Swapping side chains on a minibinder against a MarR family regulator

The target was a MarR family transcriptional regulator from Alphaproteobacteria.

Target sequence: MHMLGRLRAKHFYTPVMADRAMDVMLSLFVGELQSSPVSDTALAVGNMLSPEEATAVIDRLVQAGLVAVSGEEPERRTVGLTPLGSARMRSYVSDYPDV

Starting binder, 84 residues: MKNEEKREKKKENLKLLIKLMKIRPKEYVKVFDEGLEEAKNGGNSEDKIEIIIEMFKYLIKFLIKIEKLMIAILSFVRELIKAQ

All structures and binding effects described here were inferred by computation, not observed in experiments.

Round 1. Under E34I and E38M, predicted binding to the target was impaired. Neither glutamate, both on the binder's first helix, had held a steady target contact, yet the variant could not be placed on the target with confidence. The contacts did not explain this, and the starting design remained the incumbent.

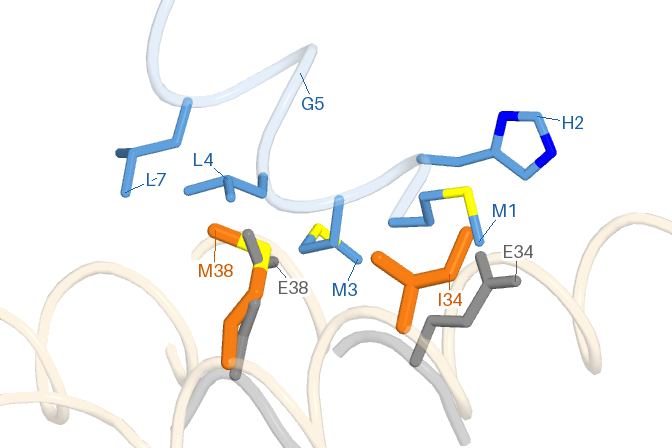
E38M and E34I overlaid on the earlier design's pose near target M1, H2, M3, L4, G5 and L7, with old side chains gray, new ones orange and target residues blue. Throughout, dashed lines are the polar contacts of just the one model drawn; the text follows the consensus of the predictions, so the two can differ.

Round 2. Relative to the incumbent, L69K and F76Y made the modelled interaction weaker. On the binder's second helix, L69 had grazed target V30, and F76 had rested against target L33 and Q34. The variant had no reliable pose. Both swaps added polar groups beside nonpolar surface, which may have been costly, though neither could be blamed alone. Both were dropped.

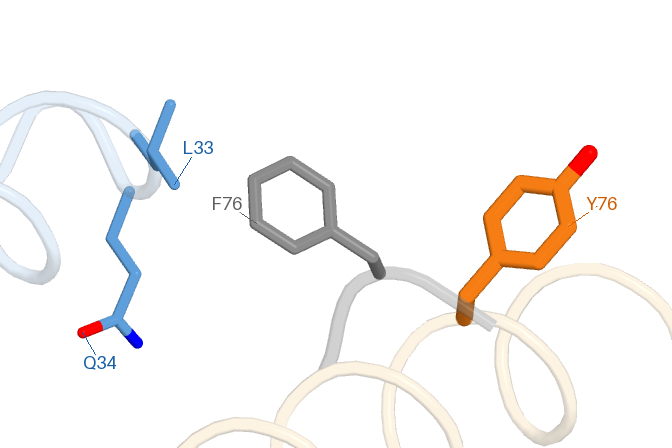
F76Y overlaid on the earlier design's pose, beside target L33 and Q34.

Round 3. With L16I, the design was predicted to rank far above the incumbent as a binder. On the first helix, L16 had touched only target L33, whereas I16 reached F29, L33 and V93. Binder I23 also gained packing against target Y92, and binder R24 a hydrogen bond to it. Isoleucine is the same size as leucine but branches closer to the backbone, so shape probably improved the fit to this hydrophobic patch. The variant became the incumbent.

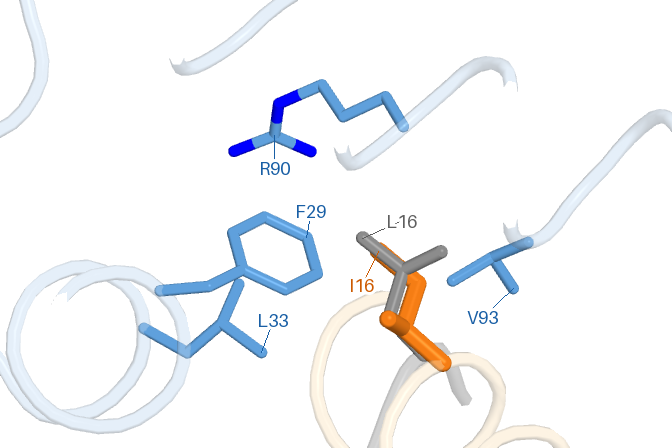
L16I among target F29, L33, R90 and V93.

Round 4. Under V31W and K61Y, computed affinity moved downward. On the first helix, V31 had touched target P15 and V16, but W31 kept only P15. On the second, Y61 replaced the lysine's salt bridge to target D23 with hydrogen bonds to D23 and N47, and reached M48. Binder R24 gained a bridge to target D23 but lost its bond to Y92, and binder K65 stopped packing against D23. The bulky rings may have disturbed their neighbors, and neither was kept.

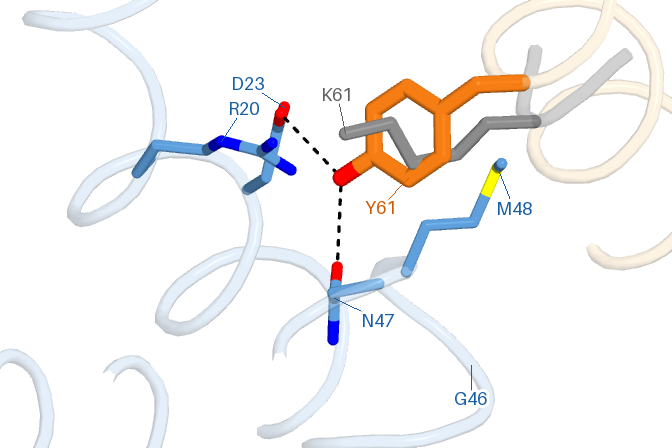
K61Y near target R20, D23, G46, N47 and M48.

Round 5. When the binder took on Y58W and K61A, its expected engagement with the target was preserved. On the second helix, Y58 had lain against target V16, while W58 only skimmed D19 and D23. A61 touched target N47 and M48 but could not bridge to D23. New salt bridges, from binder R24 to target D23 and from binder E54 to target R20, may have compensated. The incumbent stayed.

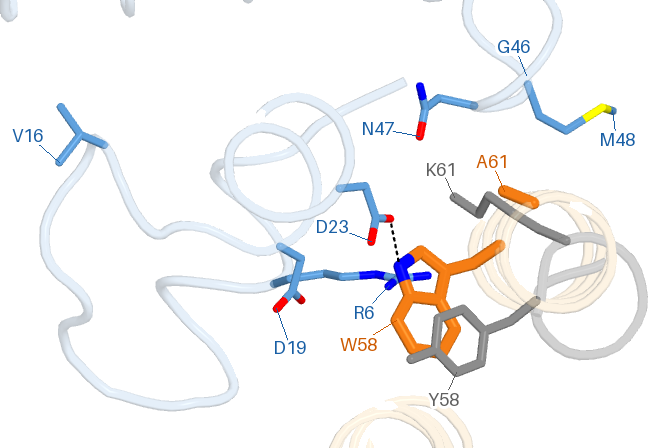
K61A and Y58W with target R6, V16, D19, D23, G46, N47 and M48.

Round 6. Predicted binding under N13Q and E34L, both on the first helix, was severely impaired. Q13 still touched target L33 but lacked the hydrogen bond that N13 had made to its backbone. L34 lost the glutamate's contact with target P15, and binder R24 again let go of target Y92. Glutamine's extra carbon may have carried the amide past its partner, though the paired swap left the cause uncertain. Neither was carried forward.

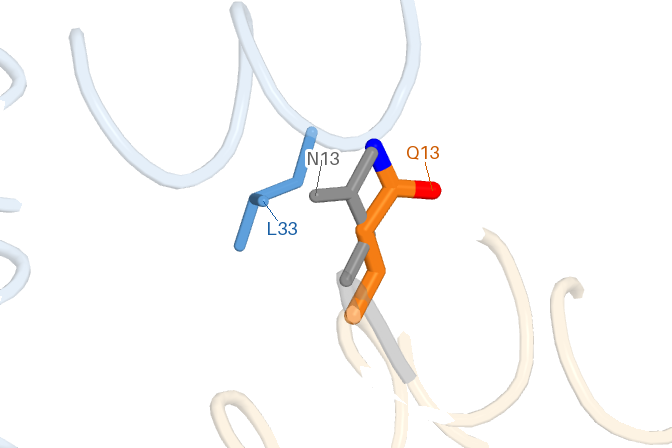
N13Q beside target L33.

Round 7. Compared with the incumbent, I16T and E54L made the computed interaction much weaker. Binder I16 had nestled against target F29, L33 and V93, and binder E54 had touched target M17, but the variant found no dependable pose. Threonine branches like isoleucine but is smaller and carries a hydroxyl, a poor match for a greasy patch. That made I16T the likelier cause, without clearing E54L. Both were discarded.

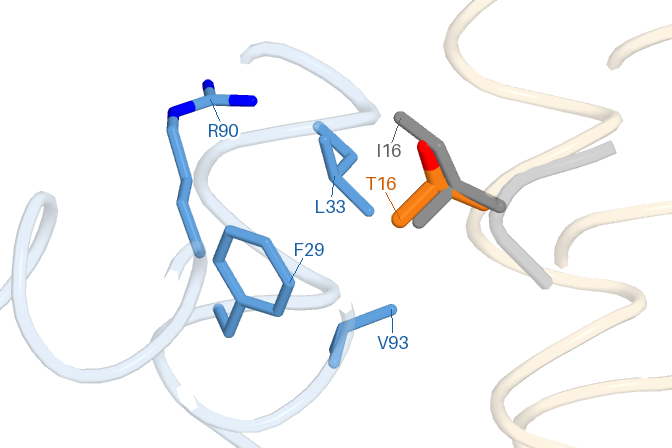
I16T with target F29, L33, R90 and V93.

Round 8. With R24A, the design was expected to rank far below the incumbent. This first-helix arginine had leaned on target L26 and hydrogen-bonded to Y92, while alanine held no lasting contact. The pose shifted: binder K26 gained target V99, but binder I16, V31 and K61 lost their packing against target V93, V16 and N47, respectively. Arginine's long stem and polar tip probably helped set the position of the whole binder, and it was retained.

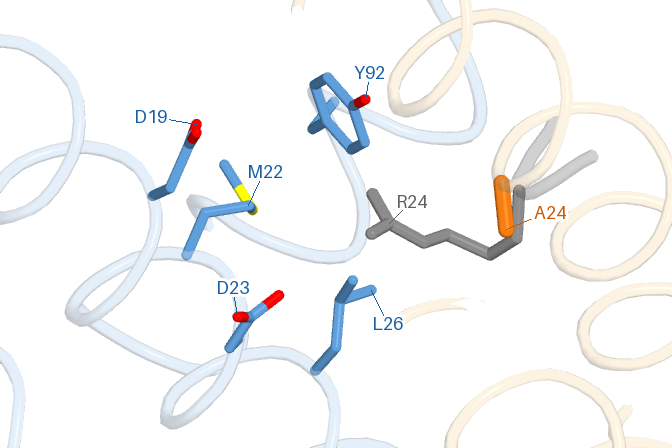
R24A with target D19, M22, D23, L26 and Y92.

Round 9. Under E46D, predicted affinity did not appreciably move. Neither acid at this second-helix position touched the target consistently. Shortening a side chain away from the interface while keeping its charge apparently mattered little, and the incumbent stood.

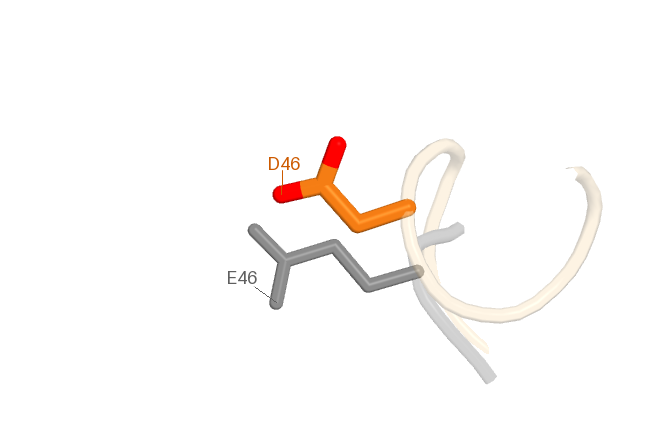
E46D, with no target residue close enough to be drawn.

Round 10. Once the binder took on K19R and K61R, its modelled engagement was enhanced. On the first helix, K19 had hydrogen-bonded to the backbone of target V93 and Y96 and formed a salt bridge with D98. R19 gave up that bridge but added backbone bonds to S94 and V99. Binder I23 and K26 gained packing on target V99, and K26 bonded to the backbone of D98. R61 kept the bridge to target D23 and reached M48, although it lay near the like-charged R20. Arginine's broad fan of hydrogen-bond donors plausibly suited the backbone of the target's tail, but neither swap was tested alone. Both entered the incumbent.

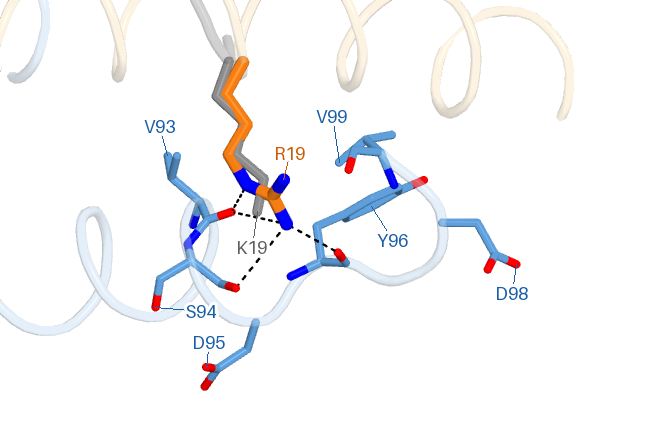
K19R alongside target V93, S94, D95, Y96, D98 and V99.

Round 11. Under E38M alone, predicted binding was preserved. In the incumbent, binder E38 had lain against target F12, whereas M38 touched T14 and P15. Exchanging one peripheral contact for others seemed to bring no net benefit, so the glutamate stayed.

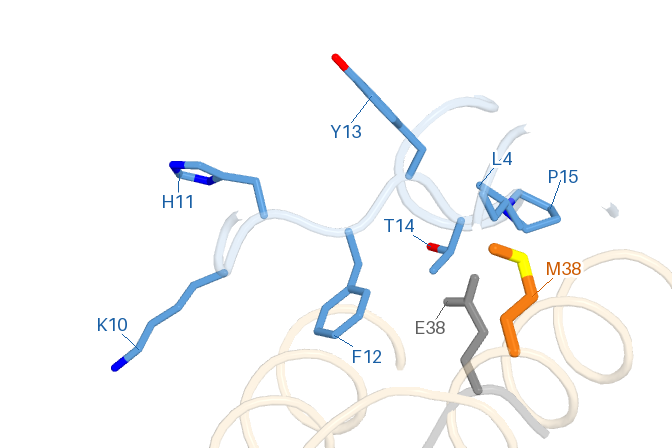
E38M near target L4, K10, H11, F12, Y13, T14 and P15.

Round 12. Relative to the incumbent, G43Y made the modelled interaction neither stronger nor weaker. The glycine, in the loop between the binder's helices, had made no stable contact, and tyrosine reached target H11. A contact at the rim may have buried too little surface to matter. The swap was not kept.

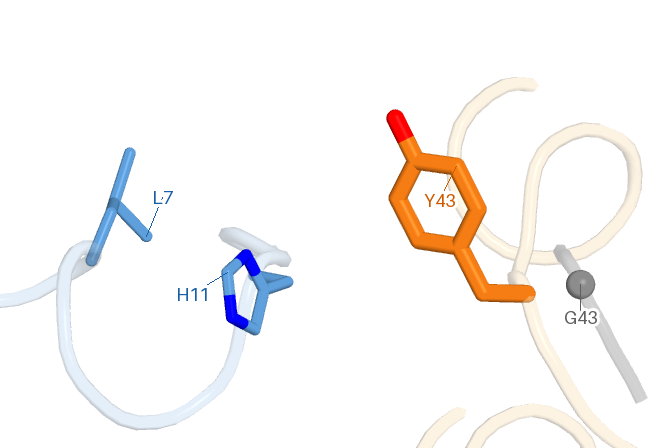
G43Y near target L7 and H11.

Round 13. With Y58N and K68L, both on the second helix, the design was predicted to rank above the incumbent. Y58 had packed against and hydrogen-bonded to target D19, while N58 made no persistent contact. K68 had only brushed target G46, but L68 settled against V30. Binder R24 lost a salt bridge to target D19, binder K26 its bond to the backbone of target D98, and binder V31 its contact with target P15. Pairing leucine with a nonpolar valine may have outweighed these losses, though the asparagine could also have helped. Both swaps were carried forward.

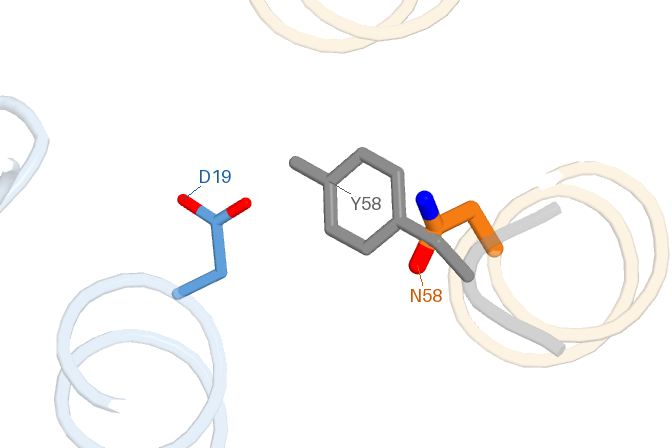
Y58N beside target D19.

Round 14. Under A72F, computed affinity moved downward. On the second helix, A72 had touched target Q34, and F72 reached V30 as well. Binder K26 regained its bond to the backbone of target D98, but binder I64 lost target M48 and binder F76 lost target L33. The ring probably acted as a wedge, loosening the packing on either side. Alanine stayed.

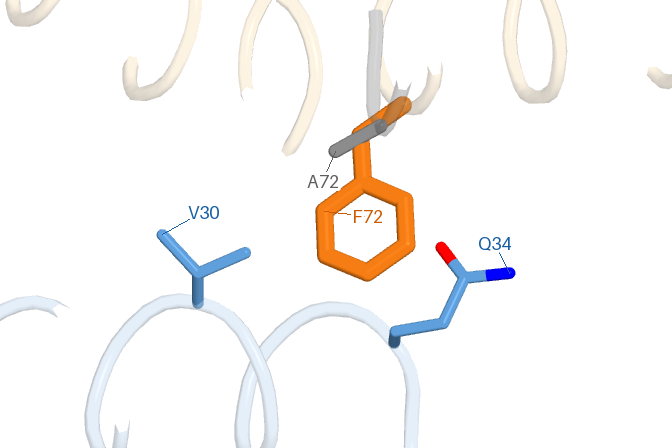
A72F against target V30 and Q34.

Round 15. When the binder took on E46D and E54M, its expected engagement was preserved. Position 46 again stayed clear of the target. M54 lost the glutamate's salt bridge to target R20, while binder R61 regained one with target D23, perhaps in compensation. This tolerance of a hydrophobic residue at 54 pointed further toward I16T as the trouble in round 7. The incumbent was unchanged.

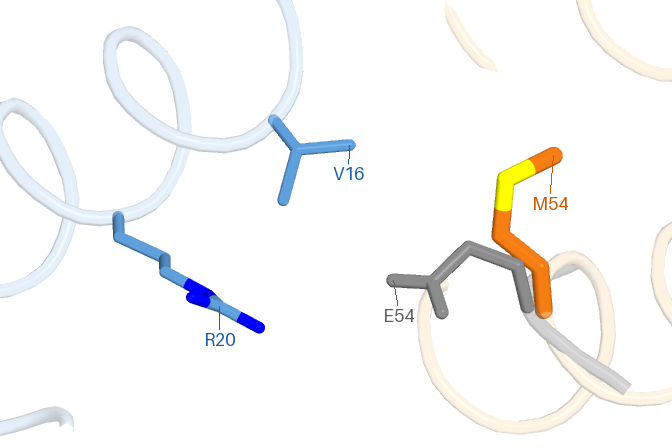
E54M near target V16 and R20.

Round 16. Under E34I alone, predicted binding was preserved. Binder E34 had barely reached target R8, and I34 made no steady contact, so it was not adopted. Both swaps from round 1 had now proved neutral singly, suggesting that the earlier decline depended on their combination or on the weaker starting design.

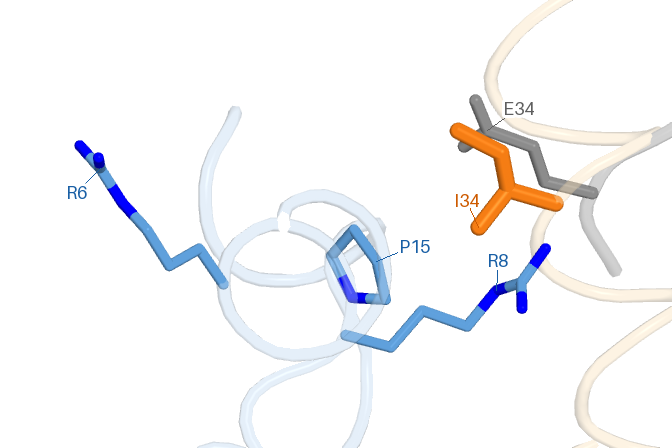
E34I near target R6, R8 and P15.

The best design overall came from round 13 and carried L16I, K19R, Y58N, K61R and K68L. It had a confidently modelled interface and was predicted to bind far better than the starting design.

Final sequence: MKNEEKREKKKENLKILIRLMKIRPKEYVKVFDEGLEEAKNGGNSEDKIEIIIEMFKNLIRFLIKIELLMIAILSFVRELIKAQ

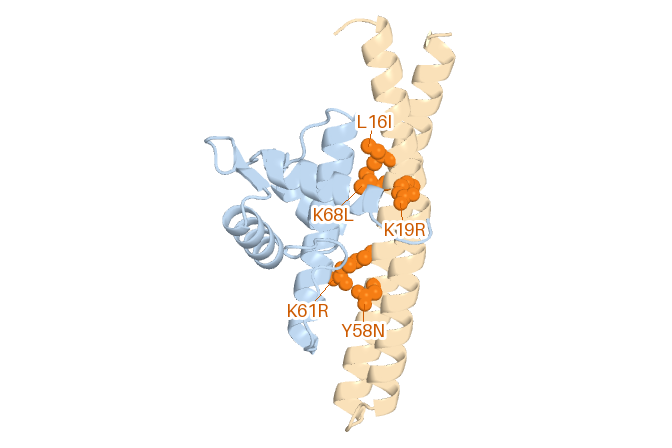
The final complex, with the target pale blue, the binder pale orange and side chains that differ from the start shown as orange spheres.

The predictions favored a first helix with well-fitted hydrophobic side chains against target F29, L33 and V93. Isoleucine at binder position 16 had the clearest support, with L17, L20 and I23 packing nearby. Around this core, they favored polar side chains of the right reach: N13 for the backbone of target L33, R24 for target D23, L26 and Y92, and R19 for the backbone of the target's tail. The evidence for R24 came from a single swap, whereas that for N13 and R19 came from pairs.

On the second helix, the favored design placed binder I60, R61 and I64 against target M48, and K65 among target D23, S27 and N47. It used leucine at 68 for target V30, a small residue at 72 beside Q34, and phenylalanine at 76 against L33 and Q34. Binder positions 34, 38, 43, 46 and 54 tolerated some swaps without predicted gain. The models argued against truncating R24 or adding bulk at 72 and, less directly, against lengthening N13, making 16, 69 or 76 more polar, or installing large rings at 31 and 61 together.